Fitting a minibinder to a malectin-like domain

A phenylalanine sits in a loop of this target, its aromatic ring on a face of the protein that also carries several arginines and tyrosines. The target is a malectin-like domain-containing protein from rosids, possibly just one domain of it, and the binder is a helical miniprotein of 72 residues. Every structure and every change in binding described here is a computed prediction that no measurement has confirmed.

Target sequence: MKEKTEQESQDINIAKGSSSYAGFLALDEVSLTSINASLVPYYRGTQRIKLLHENVGLQLFCPCLRVRFGANGKFLDQGGWPRLSFVVDASPSLFEILNACDNAAKTIFEDCGSSSEWKPILGRNYYYINNPTVRLHIPTVVNDNIALYAVEIHQKDSSGTVQKLVFSKFDAAELGNLTRGGIFVDAFFSLDTYGYQKNASIRLVVKKLVIHSD

Starting binder: EDEYFFFLKEEFFEEMRDIYQFGNLDKIDRVFTHVEKLKEEGEITEKQFEKLYSIAQAFKESGGKSVEYFFQ

Modelled complex:
């Protein structure tokens, strides 16, 4: 009863986006031929490449990803907060989708006449060709001089009950412990593009995680 | 190459890239501190430390202009 009620509430919100938002596609809902990219205005007069699926911003849901290397905060982000990213194993379906995204974004990037080089997201992990991986990033935001890691965290216990973790503030150590190597997560993420000087690429930005308990 | 070191190296490059992209070159000294701490904590070998340290040094000396060297 309790497990079912909590799981249904959280699963409904996750799957349907009824309380926070919609537009996350499961991997089997993605049509490779519907992946496209467009150039849109961005902050401070810059532009970014937006990845689309059937003309809607592409966001993905991937269940049961195994964490290879957890977030550890050894280096800082742009705001001076511990940078949190972690590495997960990539399924063949995810690999195909990311390859299509790279191709679509690269085409737009090159059509803009940039002197910068497009760096494929998959090429960054070529050392693991027989066991491909991808990096997921947990961004920060600052509200009222309080920095927060911009991620919703839920935890699924061994019975399948899902509970949202609510703290006044997640710190890097807590998130590192929640995303340690060897665990499984369900991830909801967007695909953002960014660049500097001579390079541009896709970055996978986490919006929500469901942490599977041991 | 050590799989864990590859992960740390990518984190290192992301911080360097952000420092350059957002014009925060005065924050490069924190990168040196972090790399030194990784060595002190045994997270990286002496050879790996020397590699990251030299990359950060070259980045600082160039004023952040040669970011493509980070991918070596």
């Amino acid at each position: 009863m309790k497990e079912k009620t909590e799981q249904e509430s959280q699963d409904i919100n996750i799957a349907k986006g009824s309380s926070s938002y919609a537009g996350f596609l499961a991997l089997d809902e993605v049509s490779l031929t519907s992946i496209n990219a467009s150039l849109v205005p961005y902050y401070r007069g810059t532009q970014r490449i937006k990845l689309l699926h059937e003309n809607v911003g592409l966001q993905l849901f991937c269940p049961c990803l195994r964490v290879r290397f957890g977030a550890n905060g050894k280096f800082l982000d742009q705001g001076g907060w511990p940078r949190l990213s972690f590495v997960v194993d990539a399924s063949p379906s995810l690999f195909e989708i990311l390859n299509a995204c790279d191709n679509a974004a690269k085409t737009i990037f090159e059509d803009c006449g940039s002197s910068s080089e497009w760096k494929p997201i998959l090429g960054r992990n070529y050392y693991y060709i027989n066991n491909p991986t991808v990096r997921l990033h947990i961004p920060t935001v600052v509200n009222d001089n309080i920095a927060l890691y911009a991620v919703e965290i839920h935890q699924k216990d061994s019975s399948g009950t899902v509970q949202k973790l609510v703290f006044s503030k997640f710190d890097a150590a807590e998130l590192g412990n929640l995303t340690r190597g060897g665990i499984f997560v369900d991830a909801f993420f967007s695909l953002d593009t960014y660049g500097y000087q001579k390079n541009a690429s896709i970055r996978l930005v986490v919006k929500k995680l469901v942490i599977h308990s041991d | 190459e050590d799989e864990y070191f590859f992960f740390l190296k990518e984190e290192f490059f992301e911080e360097m890239r952000d420092i350059y992209q957002f014009g925060n070159l005065d924050k490069i000294d924190r990168v040196f501190t972090h790399v030194e701490k990784l060595k002190e904590e045994g997270e990286i070998t002496e050879k790996q430390f020397e590699k990251l340290y030299s990359i950060a040094q070259a980045f600082k000396e160039s004023g952040g202009k040669s970011v493509e060297y980070f991918f070596q």

Each variant is compared with the template, the best design up to that point. The first template is the starting binder, which the model cannot place reliably on the target.

With arginine in place of the binder's Glu10, in helix 1, the design comes out behind in the prediction. Neither version settles onto the target, so there are no contacts to explain why. The template stays.

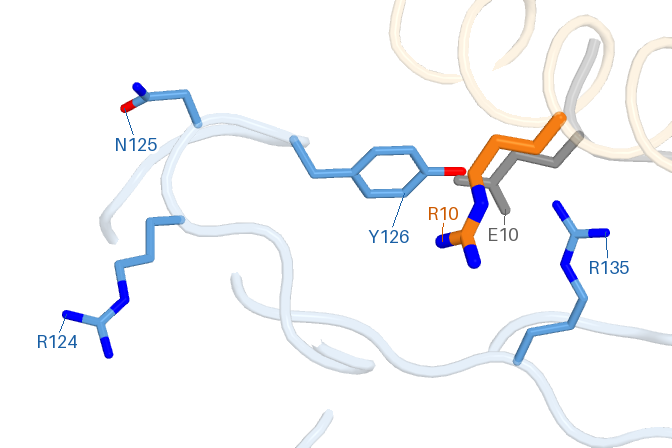
Arginine in place of Glu10 with target Arg124, Asn125, Tyr126 and Arg135, showing the old side chain in gray, the new one in orange and the target's residues in blue. Here and below, any dashes link polar atoms that lie close in one sampled model; the description keeps to bonds found in a majority of the models.

Arginine in place of the neighboring Glu11 is disfavored by the calculation and is dropped. The binder's position remains uncertain, though added positive charge may be a poor match for this arginine-rich face.

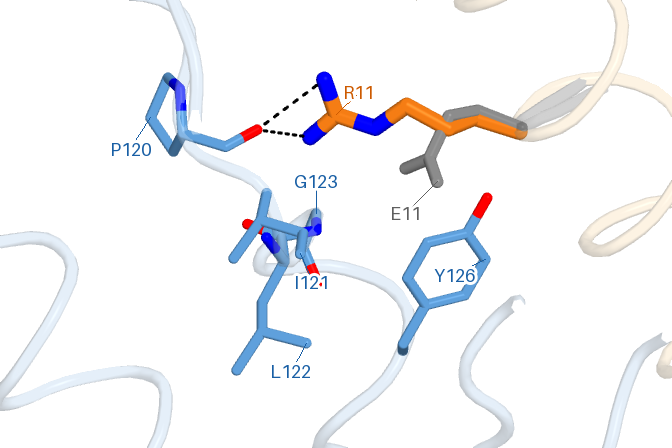
Arginine in place of Glu11 with target Pro120 to Gly123 and Tyr126, the old binder laid onto the new pose.

Glutamate in place of Phe7 and isoleucine in place of Phe12 leave the prediction about level, and neither is kept. With no dependable complex before or after, this says little about either helix 1 position.

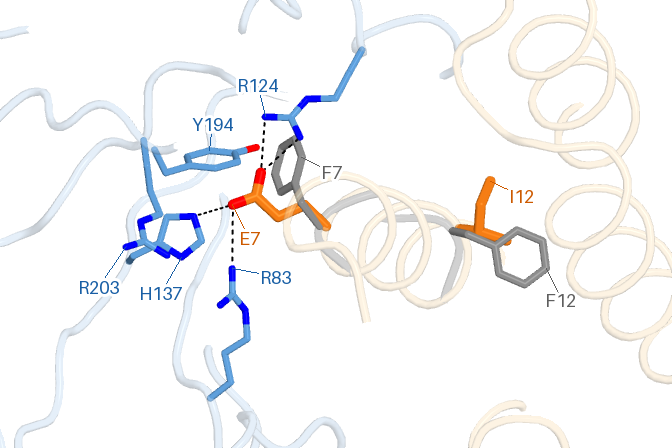
Glutamate for Phe7 and isoleucine for Phe12 with target Arg83, Arg124 and His137, the old binder laid onto the new pose.

Valine in place of Glu15, also in helix 1, makes the design more likely to bind, by the model. A defined complex now appears, with Val15 against the target's Phe75 and Arg83. A compact nonpolar group probably suits the Phe75 ring better than a carboxylate, which is costly to bury. This variant becomes the template.

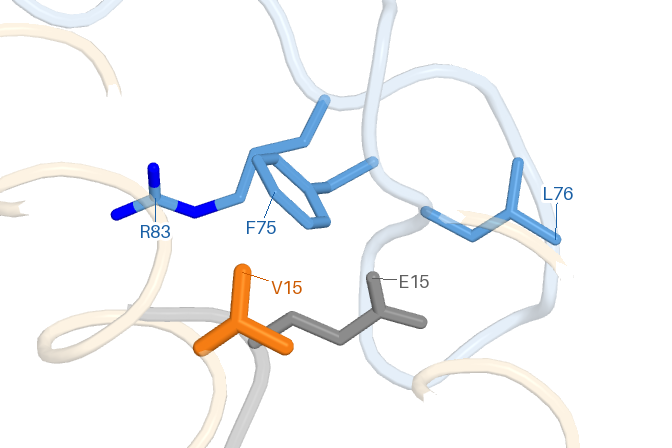
Valine in place of Glu15 with target Phe75, Leu76 and Arg83.

The variant with aspartate in place of Glu11 and methionine in place of the loop residue Phe71 falls far behind in the prediction and is discarded. The model can no longer place the binder. Glu11 had rested against the target's Phe75 and formed salt bridges with Arg83 and Arg135, while Phe71 had no consistent partner. Aspartate's shorter reach is the likelier cause, though the paired substitutions leave that open.

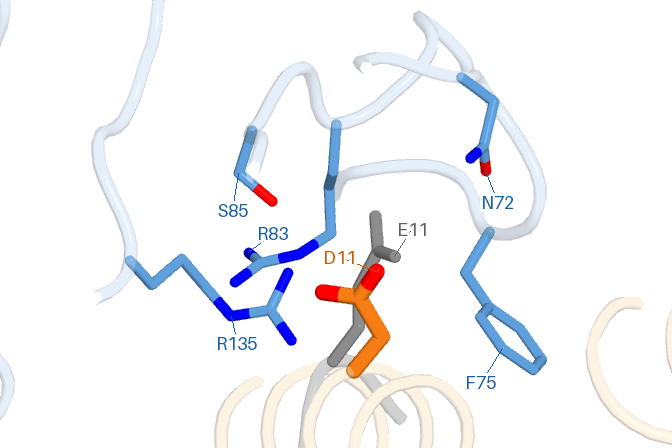
Aspartate in place of Glu11 with target Asn72, Phe75, Arg83 and Arg135.

Alanine in place of Asn24 and glutamine in place of Phe71, both in loops, make no clear difference to the calculation. Ala24 only grazes the target's Gln78, where asparagine made a hydrogen bond, and Gln71 brushes Lys119. The binder's Tyr20 also leaves target Lys198. These contacts seem dispensable here, and the template is unchanged.

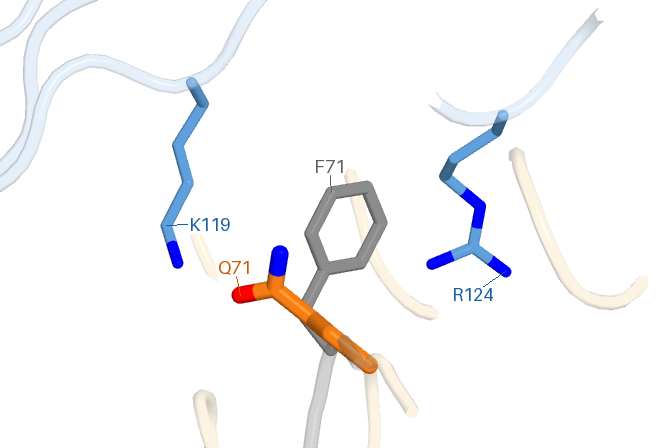
Glutamine in place of Phe71 with target Lys119 and Arg124.

Alanine in place of Phe12 is strongly disfavored by the calculation. Phe12 lay against the target's Phe75, and without its ring the complex loses definition. A methyl group presumably cannot cover the same surface, so Phe12 stays.

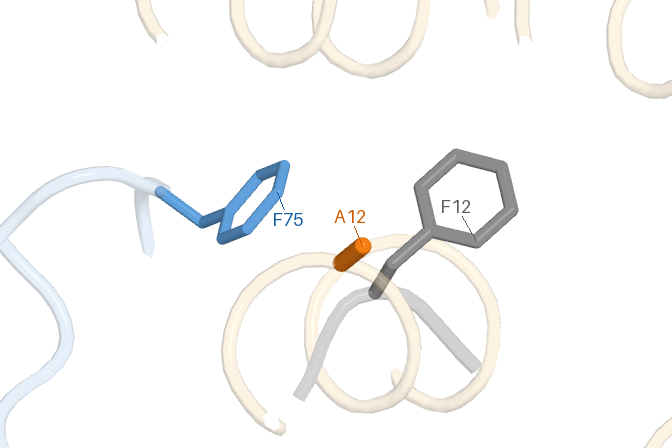
Alanine in place of Phe12 with target Phe75, the variant laid onto the earlier design's pose.

Alanine in place of His34, in helix 2, comes out far ahead in the prediction. Histidine touched the target's Phe75 and Leu76, whereas alanine touches only Phe75. The binder's Leu38 now reaches that ring too, and its Arg30 gains a hydrogen bond to the backbone of target Gln78, while contacts with target Tyr194 and Lys198 lapse. Removing a bulky, polar ring may let helix 2 sit more snugly on the target loop. This is the new template.

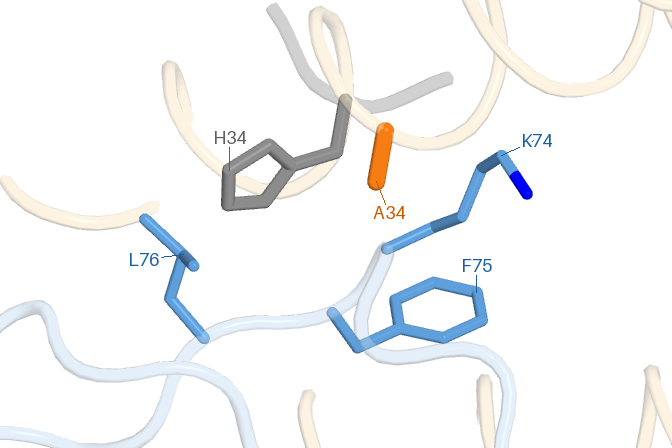
Alanine in place of His34 with target Lys74, Phe75 and Leu76.

With leucine in place of Tyr4, early in helix 1, the design is about as likely to bind, by the model. Both residues lean on the target's Phe69, suggesting that either hydrophobic group will serve. Farther along, the binder trades contact with target Tyr194 for Tyr196 and Gln197. The template keeps its tyrosine.

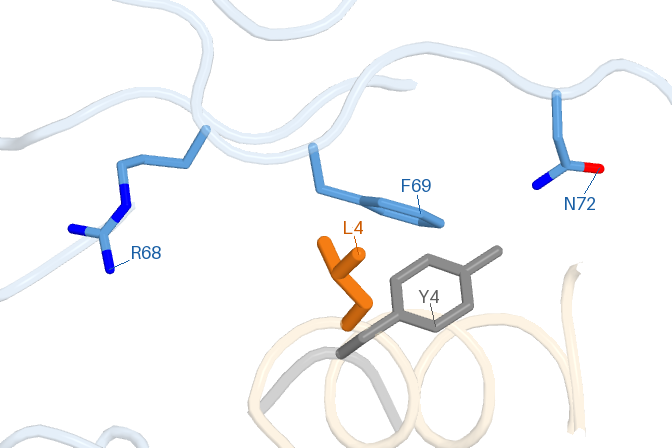
Leucine in place of Tyr4 with target Arg68, Phe69 and Asn72.

Asparagine in place of Glu11 leaves the design far less likely to bind, by the model, and is rejected. The salt bridges to target Arg83 and Arg135 disappear along with any well-defined complex. Asparagine is both shorter and neutral. Taken with the aspartate and arginine variants, this suggests that the position needs glutamate's length as well as its charge.

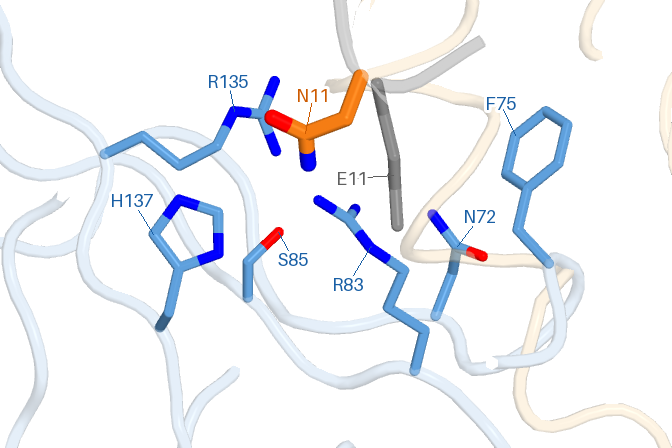
Asparagine in place of Glu11 with target Asn72, Phe75, Arg83 and Arg135.

Valine in place of Arg17 in helix 1, together with asparagine in place of Arg30 in helix 2, is favored by the calculation. Arg17 only skimmed the target's Lys119 and Tyr194, but Val17 nestles against Tyr194 and Tyr196. Asn30 still touches target Leu76, while giving up arginine's hydrogen bonds to the backbone of Asp77 and Gln78. Among other shifts, the binder's Glu14 gains a hydrogen bond to target His137, and its Asp18 lets go of Tyr194. Better nonpolar contact and less positive charge could both help, and neither substitution can take the credit alone. Both enter the template.

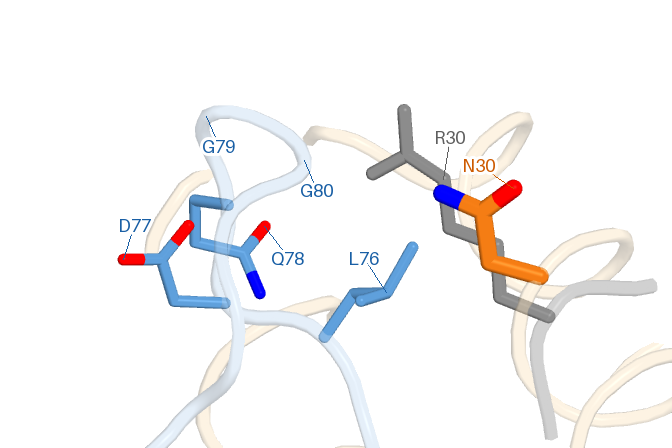
Asparagine in place of Arg30 with the target loop from Leu76 to Gly80.

Glutamate in place of Phe6, in helix 1, comes out behind in the prediction. Phe6 lay against the target's Tyr127, and glutamate finds no lasting partner. Nearby contacts rearrange, with the binder's Glu10 swapping its salt bridge from target Arg135 to Arg124 and its Leu8 leaving Phe75. The ring probably helps seat this end of the helix, and it is retained.

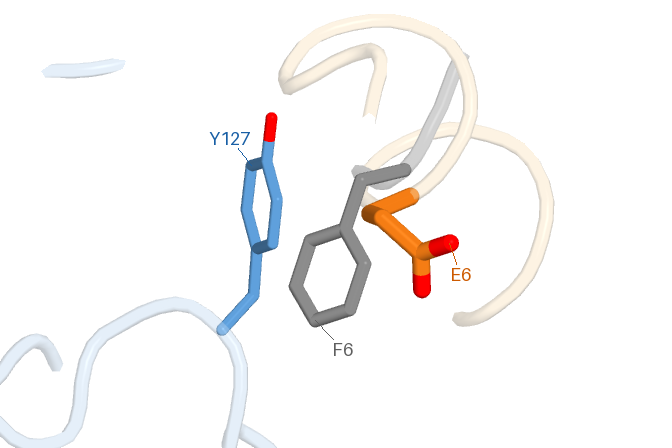
Glutamate in place of Phe6 with target Tyr127.

Tyrosine in place of Phe6 and leucine in place of Asn24 make the design less likely to bind, by the model. Tyr6 meets the target's Tyr128 instead of Tyr127, and Leu24 touches Gln78 without the hydrogen bond. The binder's Glu11 also loses its salt bridge to target Arg135. That may be the real cost, but it cannot be pinned on either substitution, and both are dropped.

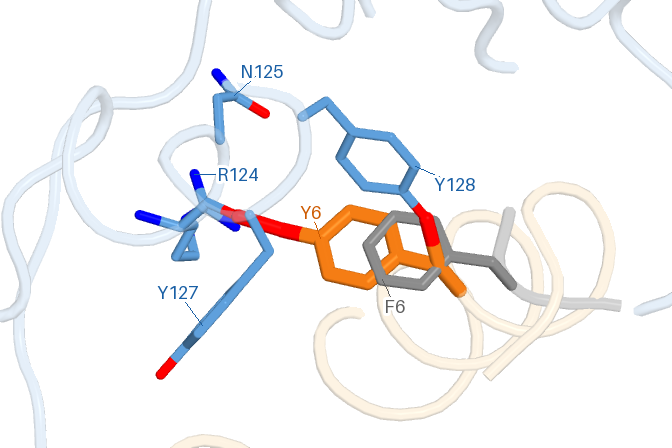
Tyrosine in place of Phe6 with target Arg124, Asn125, Tyr127 and Tyr128.

The calculation disfavors tyrosine in place of Phe12. The ring still meets the target's Phe75, but the binder's Phe6 parts from target Tyr127. Its Glu11 gains a salt bridge to target Arg83 while losing a hydrogen bond to Asn72 and close packing with Arg135. The added hydroxyl may nudge the helix out of position, and the template stands.

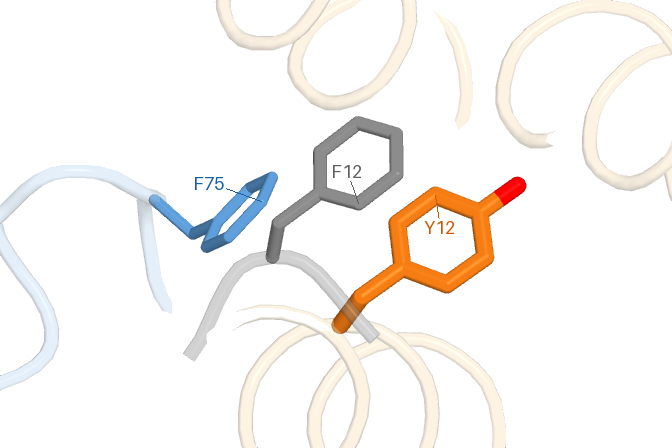
Tyrosine in place of Phe12 with target Phe75.

Methionine in place of Leu8, in helix 1, comes out far behind in the prediction. Leucine sat against the target's Phe75, while methionine holds no regular contact. The binder shifts, pulling its Glu3 from target Tyr128 and loosening Glu11 from target Asn72 and Arg135. Both side chains are hydrophobic, so leucine's branched shape is probably what matters. Leu8 stays.

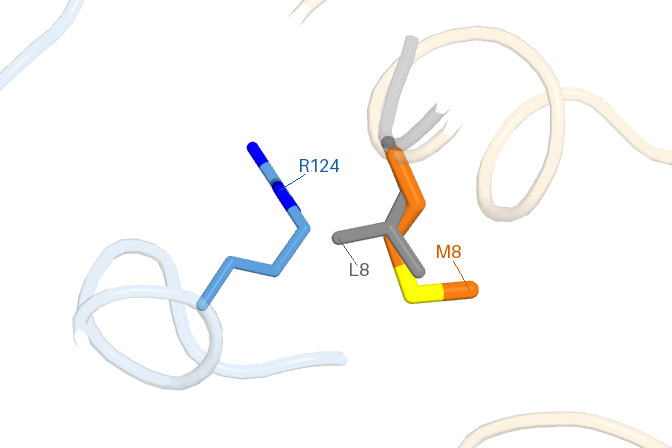
Methionine in place of Leu8 with target Arg124, the old binder laid onto the new pose.

The best design overall therefore carries Val15, Val17, Asn30 and Ala34. It comes out far ahead of the starting binder in the prediction, with a confidently modelled interface.

Final binder: EDEYFFFLKEEFFEVMVDIYQFGNLDKIDNVFTAVEKLKEEGEITEKQFEKLYSIAQAFKESGGKSVEYFFQ

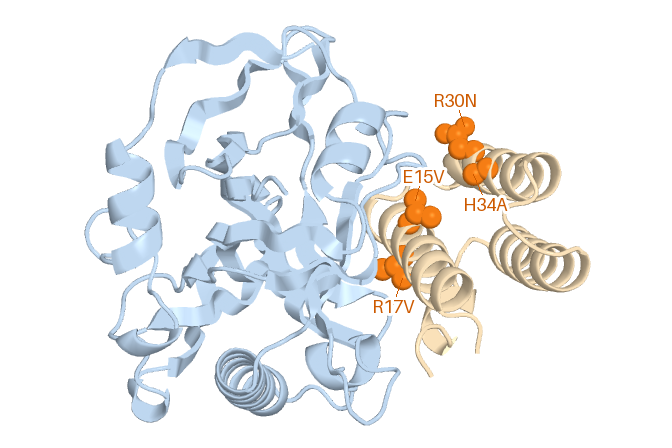
The whole final complex, with the target in pale blue, the binder in pale orange and the side chains that differ from the start as orange spheres.

Above all, the predictions favor a close nonpolar fit around the target's Phe75. On the binder that means branched leucine at 8, phenylalanine at 12, valine at 15 and a small alanine at 34. Beside this cluster they favor a full-length glutamate at 11, reaching target Arg135 and Asn72. The binder's Glu10, Glu14 and Asp18 add salt bridges to the target's arginines, though the last two were never varied.

Farther out, the favored design sets Phe6 against target Tyr127, a hydrophobic residue at 4 against Phe69, and Val17, tested only alongside Asn30, against Tyr194 and Tyr196. Binder Phe7 lies across the target's strands, although it was never varied in a settled complex. The predictions argue against arginine at 10 or 11, a shorter side chain at 11, glutamate at 6 or 15, histidine at 34 and alanine at 12. Even mild-looking substitutions next to the target's Phe75, such as methionine at 8 or tyrosine at 12, are predicted to weaken binding.